The target is a STAS/SEC14 domain-containing protein from Ignavibacteria.

Target sequence: MSYNINYTDEFEYVKAVINGKWPENSAEMHKSILASCKGHAIPKLLIDVEGLEDNPTPLQDFNTIKLMQKLGYEKIHKIAVYDKLKNKNANDIFEGLAFNTNLKMRFFYNEQDALNFLLNK

Starting minibinder sequence: MKEISEEELEKQVKLLRKIKKEIDLMEELIDEIDDGGSGSDEDIEMFRRTLEFFVAVYREFKENGDYDIEDAEDLLEYMEDFKERIKRKR

Predicted structure:
């Protein structure tokens, strides 16, 4: 397991920057990210995954969404995931899954677009 | 690669066939809603992206014959919930 997360509390949202390799079991990673939002009355989350080297398989994505629902990610008001454009096709499919599970999550390939979504701009 | 019993292999085959059947049924439902004009363009697009996801997992199961039966059963349960969500948009 070889990843790290750097958190920045921007007051209106939490920014999590993830670097390294996508873990085979992502439970601890997702618990950590959720915990970073403690203290926010209306939690908003920017996750920068540009530094992740691997892409999950479709089955891994399915298990990730189930895990996120189980952990309570539906309580986060908005989640913006900032990623590399080359991953757009896979991310579009994942957005469909997230949409149908009531997770308020969208993918972005420009940081300003992600911030606009998070801050209703 | 794990060794599996003849009984477990037969169950895997049955689950794959059921997943494929559900994919075909969901495509028909989405087409019906799209043609009938009862869903927004955004809803229809998201339904089709979700269907693409089911197709992608189905292909992964076919290519990797050592998948956990519980994963396939969980997918079928999710597909049933998704099918009910589609029907509510009619």
């Amino acid at each position: 397991m070889s990843y790290n997360i750097n958190y920045t509390d921007e007051f209106e949202y939490v920014k999590a920057v993830i670097n390294g390799k996508w873990p085979e079991n992502s439970a601890e990673m997702h618990k950590s990210i959720l915990a970073s939002c403690k203290g926010h009355a209306i939690p908003k989350l920017l996750i920068d995954v540009e530094g992740l080297e691997d892409n999950p398989t479709p089955l891994q994505d399915f298990n990730t969404i189930k895990l996120m629902q189980k952990l309570g990610y539906e309580k986060i008001h908005k989640i913006a995931v900032y990623d590399k454009l080359k991953n757009k096709n896979a991310n579009d499919i994942f957005e469909g899954l997230a949409f149908n599970t009531n997770l308020k999550m969208r993918f972005f390939y420009n940081e300003q677009d992600a911030l606009n979504f998070l801050l209703n701009k | 690669m794990k060794e599996i019993s003849e009984e477990e292999l037969e169950k895997q085959v049955k689950l794959l066939r059921k997943i494929k059947k559900e994919i075909d049924l969901m495509e028909e439902l989405i087409d019906e809603i799209d043609d009938g004009g009862s869903g927004s363009d955004e809803d229809i697009e998201m339904f089709r992206r979700t269907l693409e996801f089911f197709v992608a997992v189905y292909r992964e199961f076919k290519e990797n014959g050592d998948y956990d039966i519980e994963d396939a059963e969980d997918l079928l349960e999710y597909m049933e919930d998704f099918k009910e969500r589609i029907k509510r948009k009619r």

All structures and outcomes here are computed, with each edit's effect inferred from a predicted complex rather than measured.

After F82S and R85I, both in helix 3, the binder is predicted to hold the target about as tightly as its parent, the starting design. Both positions touch the target's Asn100. Ile85 stays against it but cannot make the hydrogen bond that Arg85 gives its backbone, while Ser82 adds a hydrogen bond to the same asparagine. Loss and gain may cancel, or neither may matter much. The parent is unchanged.

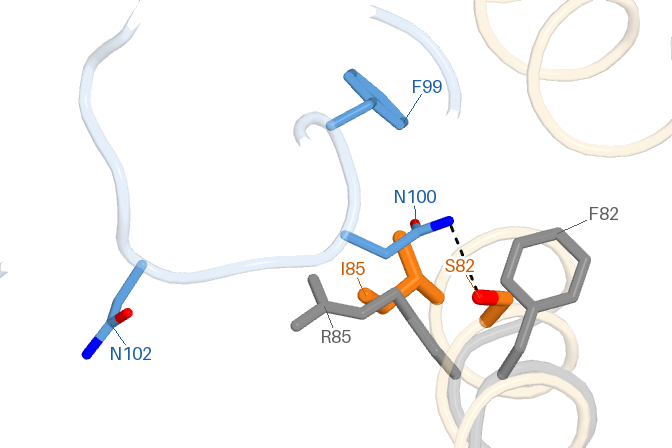
R85I and F82S beside target Phe99, Asn100 and Asn102, with old side chains gray, new ones orange and target residues blue. The close-ups each come from a single predicted structure, whose polar contacts are dashed; the text follows the consensus of the predictions, so the two can differ.

E60I, in helix 2, lowers predicted affinity. The parent's Glu60 lies against the target's Leu59 and hydrogen-bonds to both its backbone and Thr57, in the loop just before it. Isoleucine has no polar side-chain atoms to make these bonds, so a likely explanation is that the binder loses an anchor. The variant has no reliable modelled placement on the target, so its own contacts cannot be read. Glu60 stays.

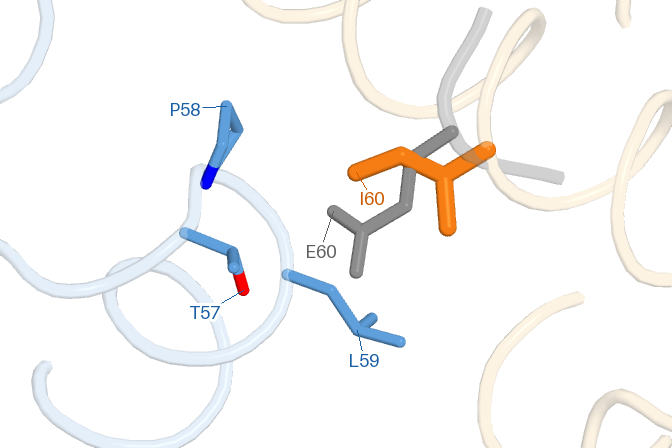
E60I near target Thr57, Pro58 and Leu59.

For R49Q with D71E, the predicted binding outlook is negative. Arg49, in helix 2, forms salt bridges with the target's Asp92 and Glu95, whereas the shorter, neutral Gln49 only grazes Asp92. In helix 3, Glu71 keeps the contact that Asp71 has with target Leu59 and adds a hydrogen bond to target Asn63. Losing the charge pairing is the more plausible cost, though the edits are not separated here. Neither is kept.

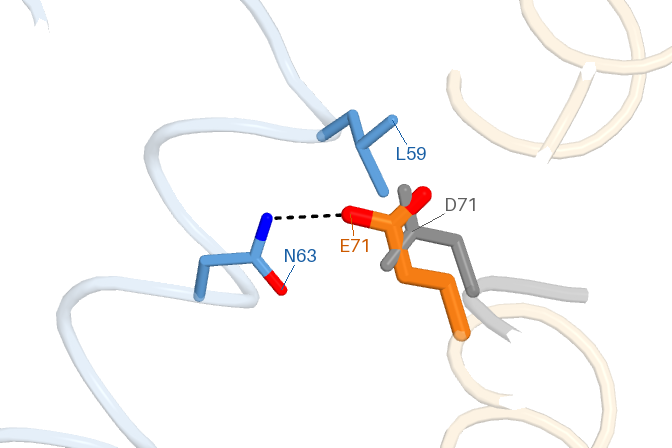
D71E near target Leu59 and Asn63.

Applied to the parent, E42F strongly favors predicted binding. Glu42, in helix 2, has no lasting contact with the target, but Phe42 rests against the target's Phe99. An aromatic ring can cover that hydrophobic side chain in a way a carboxylate cannot, which probably accounts for the gain. Further along the helix, binder Phe53 now also reaches target Phe94, and binder Phe54 reaches target Leu97, suggesting a closer overall fit. This variant becomes the parent.

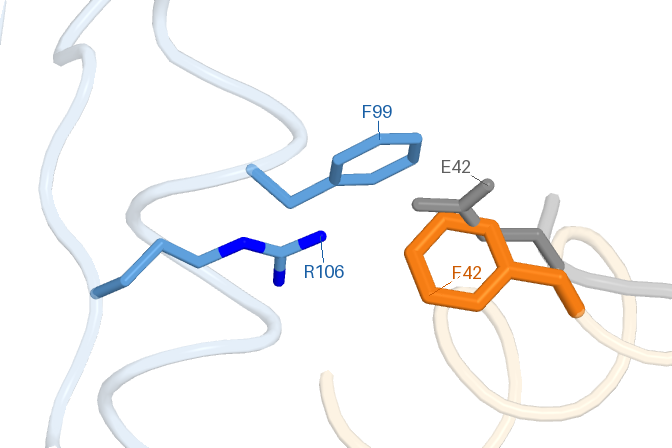
E42F near target Phe99 and Arg106.

Once A56I and D71S are in the sequence, affinity is expected to be much lower. Ile56, in helix 2, touches the target's Pro58 just as Ala56 does, so its extra bulk finds no new partner. In this parent, Asp71 contacts target Leu59 and forms a salt bridge with target Lys66. Ser71 does neither and only brushes target Phe62. The Phe53 and Phe54 contacts that arrived with E42F also disappear. Crowding at 56, a gap at 71 or both could be responsible, and the variant is dropped.

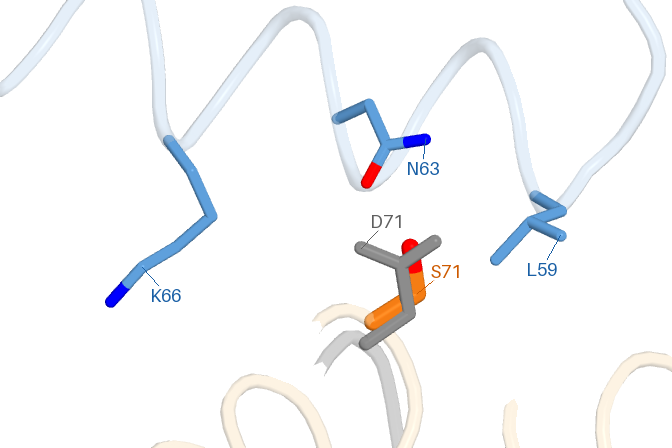
D71S near target Leu59, Asn63 and Lys66.

In the K89R variant, predicted recognition of the target is essentially intact. Position 89 is at the end of helix 3, and neither lysine nor arginine makes a persistent target contact in this background. Swapping one positive side chain for another away from the interface would be expected to do little. The parent keeps Lys89.

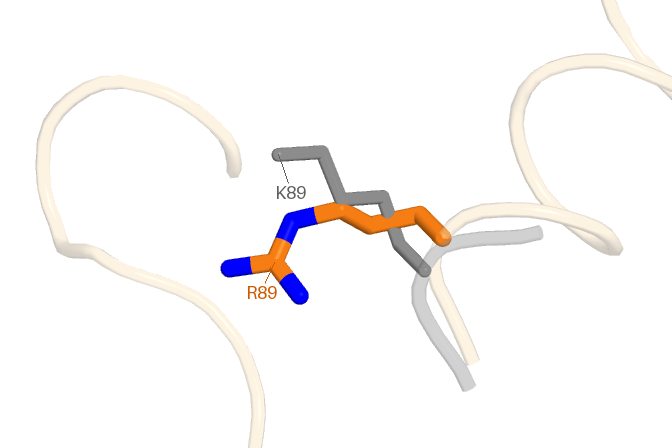
K89R, with no target residue close enough to be drawn.

After D71E and D74G, the binder is predicted to hold the target far more loosely than the parent does. The parent's Asp71 and Asp74 both form salt bridges with the target's Lys66, and they also lie against target Leu59 and Phe62, respectively. Glutamate preserves the charge at 71, but glycine removes the side chain at 74 and tends to destabilize a helix. That makes D74G the likelier culprit, although it is not isolated and the modelled complex is too uncertain to show new contacts. Both edits are discarded.

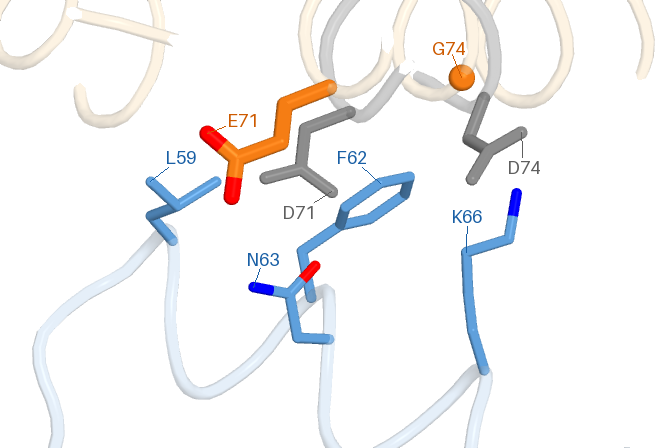
D71E and D74G near target Leu59, Phe62, Asn63 and Lys66.

Together, A56W and R85L sharply lower predicted affinity. Trp56 still meets only the target's Pro58, while Leu85 stays against target Asn100 without the backbone hydrogen bond of Arg85. Elsewhere, binder Phe53 shifts from target Asp61 and Phe94 toward Pro58, as it does in the variant containing A56I. Since the earlier pair containing R85I gives up the same hydrogen bond at little net cost, suspicion falls on the bulk at 56, which may push helix 2 out of position. The parent stands.

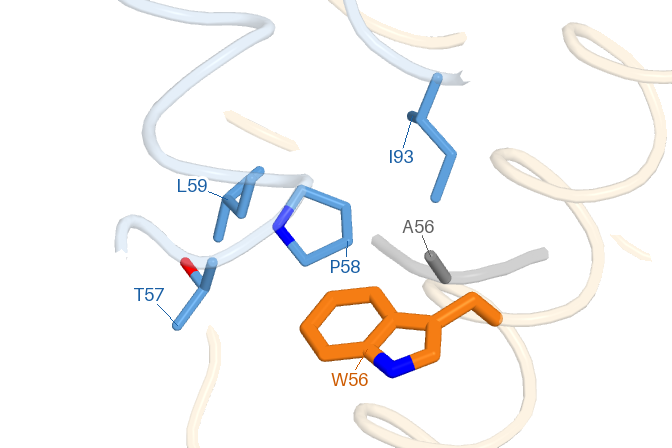
A56W near target Thr57, Pro58, Leu59 and Ile93.

With F42R and F53L, the binding outlook is predicted to be negative. Arg42 gives up the contact with target Phe99 and puts a positive charge close to the target's Arg106. In the middle of helix 2, Leu53 retains target Phe62, Ile93 and Leu97 and picks up Pro58, but loses Asp61 and Phe94. Charge repulsion and thinner hydrophobic packing could each contribute. Both phenylalanines remain in the parent.

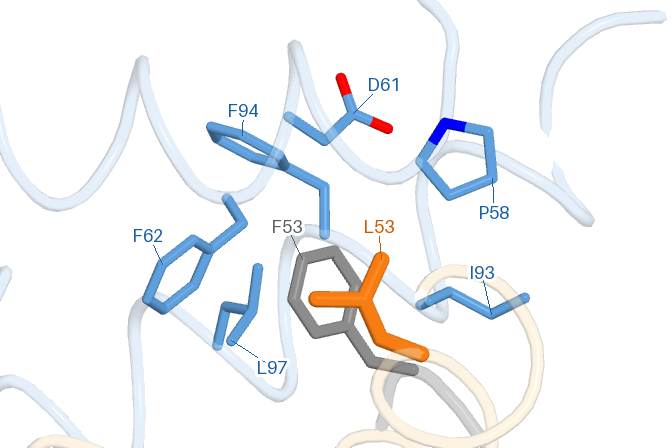
F53L among target Pro58, Asp61, Phe62, Ile93, Phe94 and Leu97.

Applied to the parent, F47Y and T50A, both in helix 2, favor binding in the prediction. Tyr47, like Phe47, only skims the target's Asn100. Thr50 hydrogen-bonds to that asparagine and to the backbone of target Gly96, and it rests on target Leu97, while Ala50 touches all of these only lightly. The contacts do not explain the gain. Alanine's small size and preference for helices might help, but neither edit can be credited alone. Both are carried forward with E42F in the new parent.

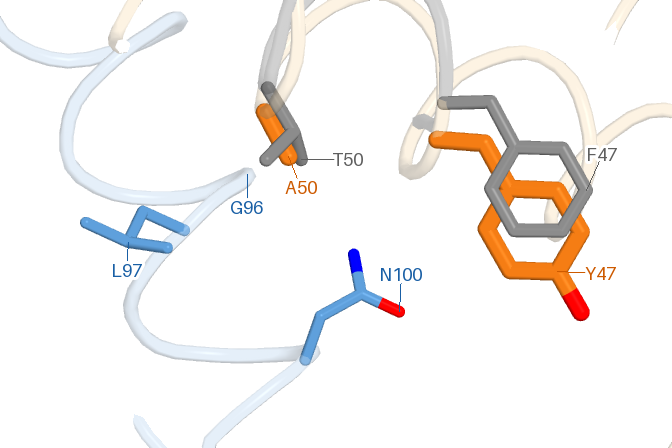
T50A and F47Y near target Gly96, Leu97 and Asn100.

Once N64M and D71E are in place, predicted affinity is higher. Asn64, toward the end of helix 2, makes no sustained target contact, whereas the flexible, nonpolar Met64 reaches the target's Leu59. Binder Val57 gains contact with that leucine too. Glu71 stays against Leu59 and trades the salt bridge with target Lys66 for a hydrogen bond to target Asn63.

Fuller burial of Leu59 is a reasonable explanation, though the edits are not separated. The result also suggests that the salt bridge from 71 is dispensable, and that the partner edits matter in the earlier D71E losses. This variant becomes the parent.

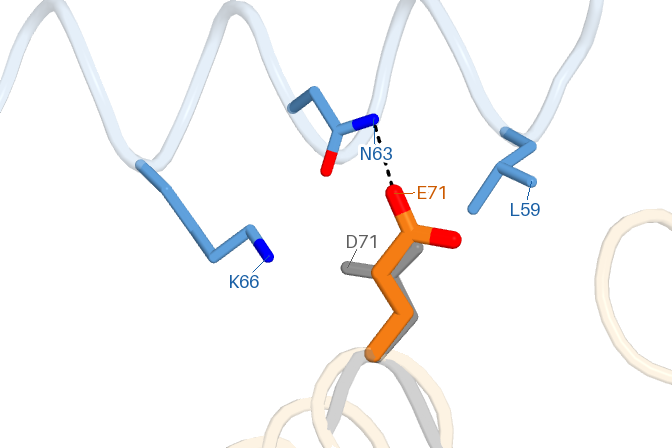
D71E beside target Leu59, Asn63 and Lys66.

In the variant with R49N and K89R, predicted recognition of the target is much poorer. Asn49 hydrogen-bonds to the backbone of the target's Asp92 and touches target Ile93, but it cannot replace Arg49's salt bridges to Asp92 and Glu95. Arg89 now reaches target Phe99, while binder Met64 loses target Leu59. The result agrees with the pair containing R49Q in suggesting that arginine's charge is useful here, even with the target's Lys88 nearby. A cost from K89R in this parent cannot be excluded, and neither edit is kept.

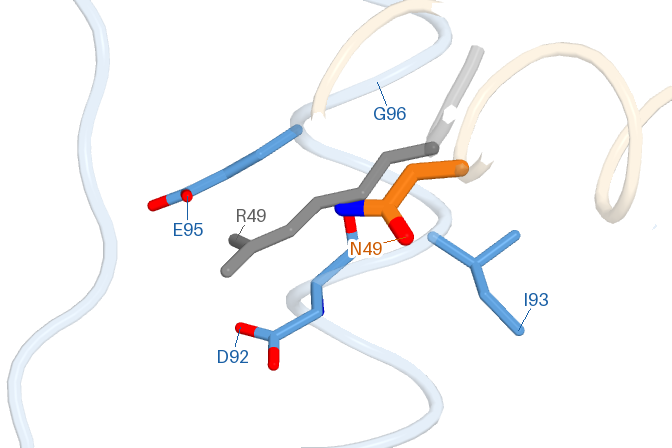
R49N near target Asp92, Ile93, Glu95 and Gly96.

After F53L alone, the binder's predicted hold on the target is far looser than the parent's. Phe53 spans the target's Asp61 and Phe62 on one helix and Ile93, Phe94 and Leu97 on another, while Leu53 reaches only Ile93 and Leu97. Binder Asp74 also loses its salt bridge with target Lys66, and binder Tyr78 its hydrogen bond to target Gln69. Hydrophobicity alone seems insufficient: the broad, flat ring probably fills this site in a way leucine cannot. Phe53 stays.

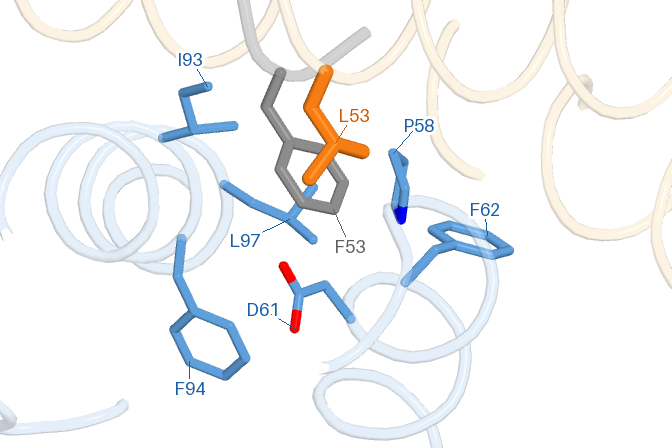
F53L among target Pro58, Asp61, Phe62, Ile93, Phe94 and Leu97.

Combining R49N with F53L greatly lowers predicted affinity. Asn49 again exchanges the salt bridges for a hydrogen bond to the backbone of target Asp92, and Leu53 again touches only target Ile93 and Leu97. Binder Glu45 also ends up close to Asp92, bringing like charges together. Because F53L causes a large drop by itself, this variant says little about R49N except that it offers no rescue. The parent is retained.

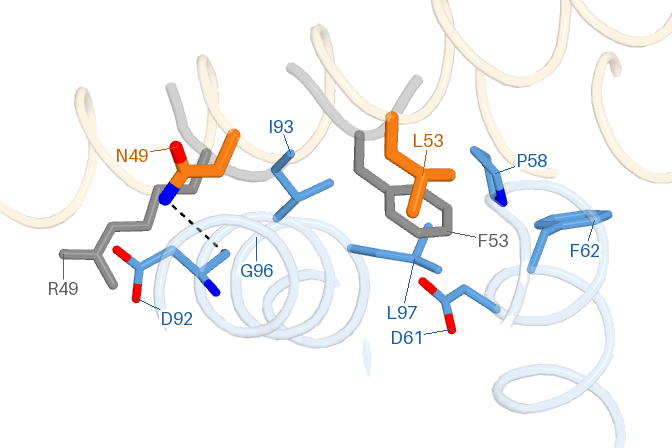
F53L and R49N near target Pro58, Asp61, Phe62, Asp92, Ile93, Gly96 and Leu97.

For L9R with K89R, the predicted binding outlook is strongly negative. Position 9, in helix 1, has no regular target contact as either leucine or arginine. Arg89 again touches target Phe99, while binder Met64 loses target Leu59 and binder Tyr78 loses target Lys66. These contacts do not clearly explain so large a drop. A charge at 9 might disturb the binder's own fold, or K89R might be less harmless in this parent than in the earlier one. Both edits are dropped.

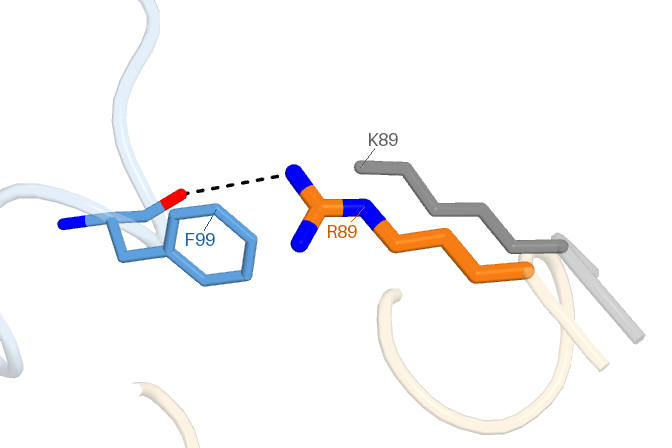
K89R near target Phe99.

Applied to the parent, E52K is predicted to disfavor binding. Glu52 and Lys52, in helix 2, both lie against the target's Ile93, so the direct contact does not account for the difference. Reversing the charge may upset the local electrostatics, since binder Arg49 is one helical turn away. Further off, binder Met64 slips from target Leu59 and binder Tyr78 from target Lys66. Glu52 is kept.

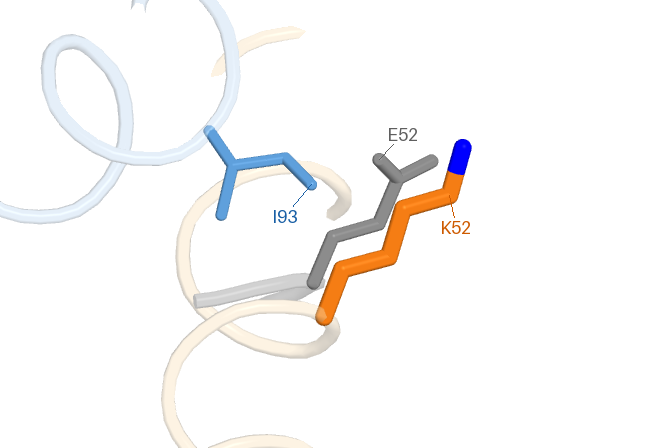
E52K beside target Ile93.

Once M46F and E60M are in the sequence, affinity is expected to be far lower. The parent's Met46, in helix 2, fits against the target's Glu95 and Phe99, where a rigid ring may be harder to accommodate. Met60, like Ile60 earlier, cannot reproduce Glu60's hydrogen bonds to target Thr57 and the Leu59 backbone. Once again the prediction finds no dependable binding arrangement. That repetition points to position 60, though M46F may add to the loss. Neither edit is carried forward.

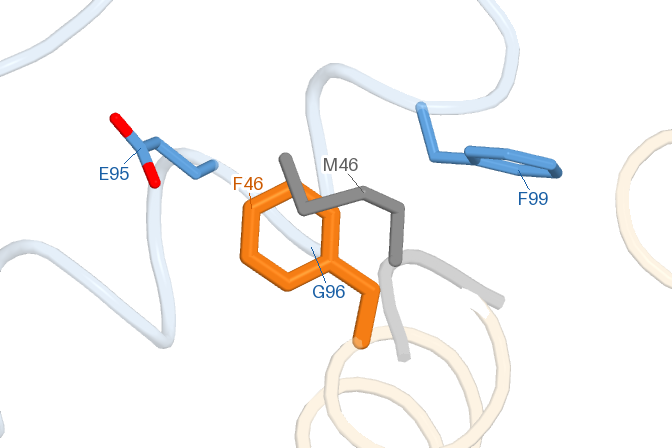
M46F near target Glu95, Gly96 and Phe99.

The best design overall carries E42F, F47Y, T50A, N64M and D71E. It is predicted to bind far better than the starting design, and its interface is modelled with confidence.

Final sequence: MKEISEEELEKQVKLLRKIKKEIDLMEELIDEIDDGGSGSDFDIEMYRRALEFFVAVYREFKEMGDYDIEEAEDLLEYMEDFKERIKRKR

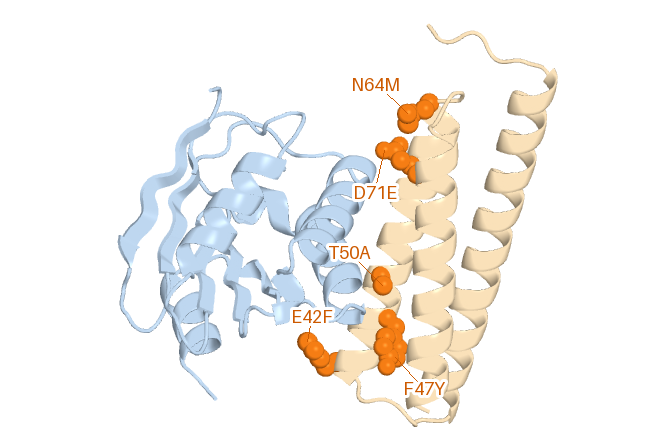
The whole final complex, with the target pale blue, the binder pale orange and side chains that differ from the start shown as orange spheres.

Against this target, the predictions favor broad hydrophobic coverage from the binder's helix 2, supported by helix 3. The clearest preferences are for aromatic rings: Phe53 between the target's Phe62, Ile93, Phe94 and Leu97, and Phe42 alongside Met46 on the target's Phe99. The target's Leu59 is best served by a surround of binder Val57, Phe61, Met64 and Glu71, while binder Leu75 and Tyr78 cover target Phe62. Small side chains appear to suit binder positions 50 and 56, facing target Gly96 and Pro58, though that evidence comes from paired edits.

Around this core, the predictions favor matched polar groups on the binder: Glu60 for target Thr57 and the Leu59 backbone, Arg49 for target Asp92 and Glu95, and probably Asp74 for target Lys66. Binder positions 82 and 85 look more tolerant. The predictions argue against leucine at 53, a nonpolar residue at 60 and lysine at 52. Less directly, they also discourage bulk at 56, a neutral residue at 49, serine at 71, glycine at 74 and a positive charge at 42, next to the target's Arg106.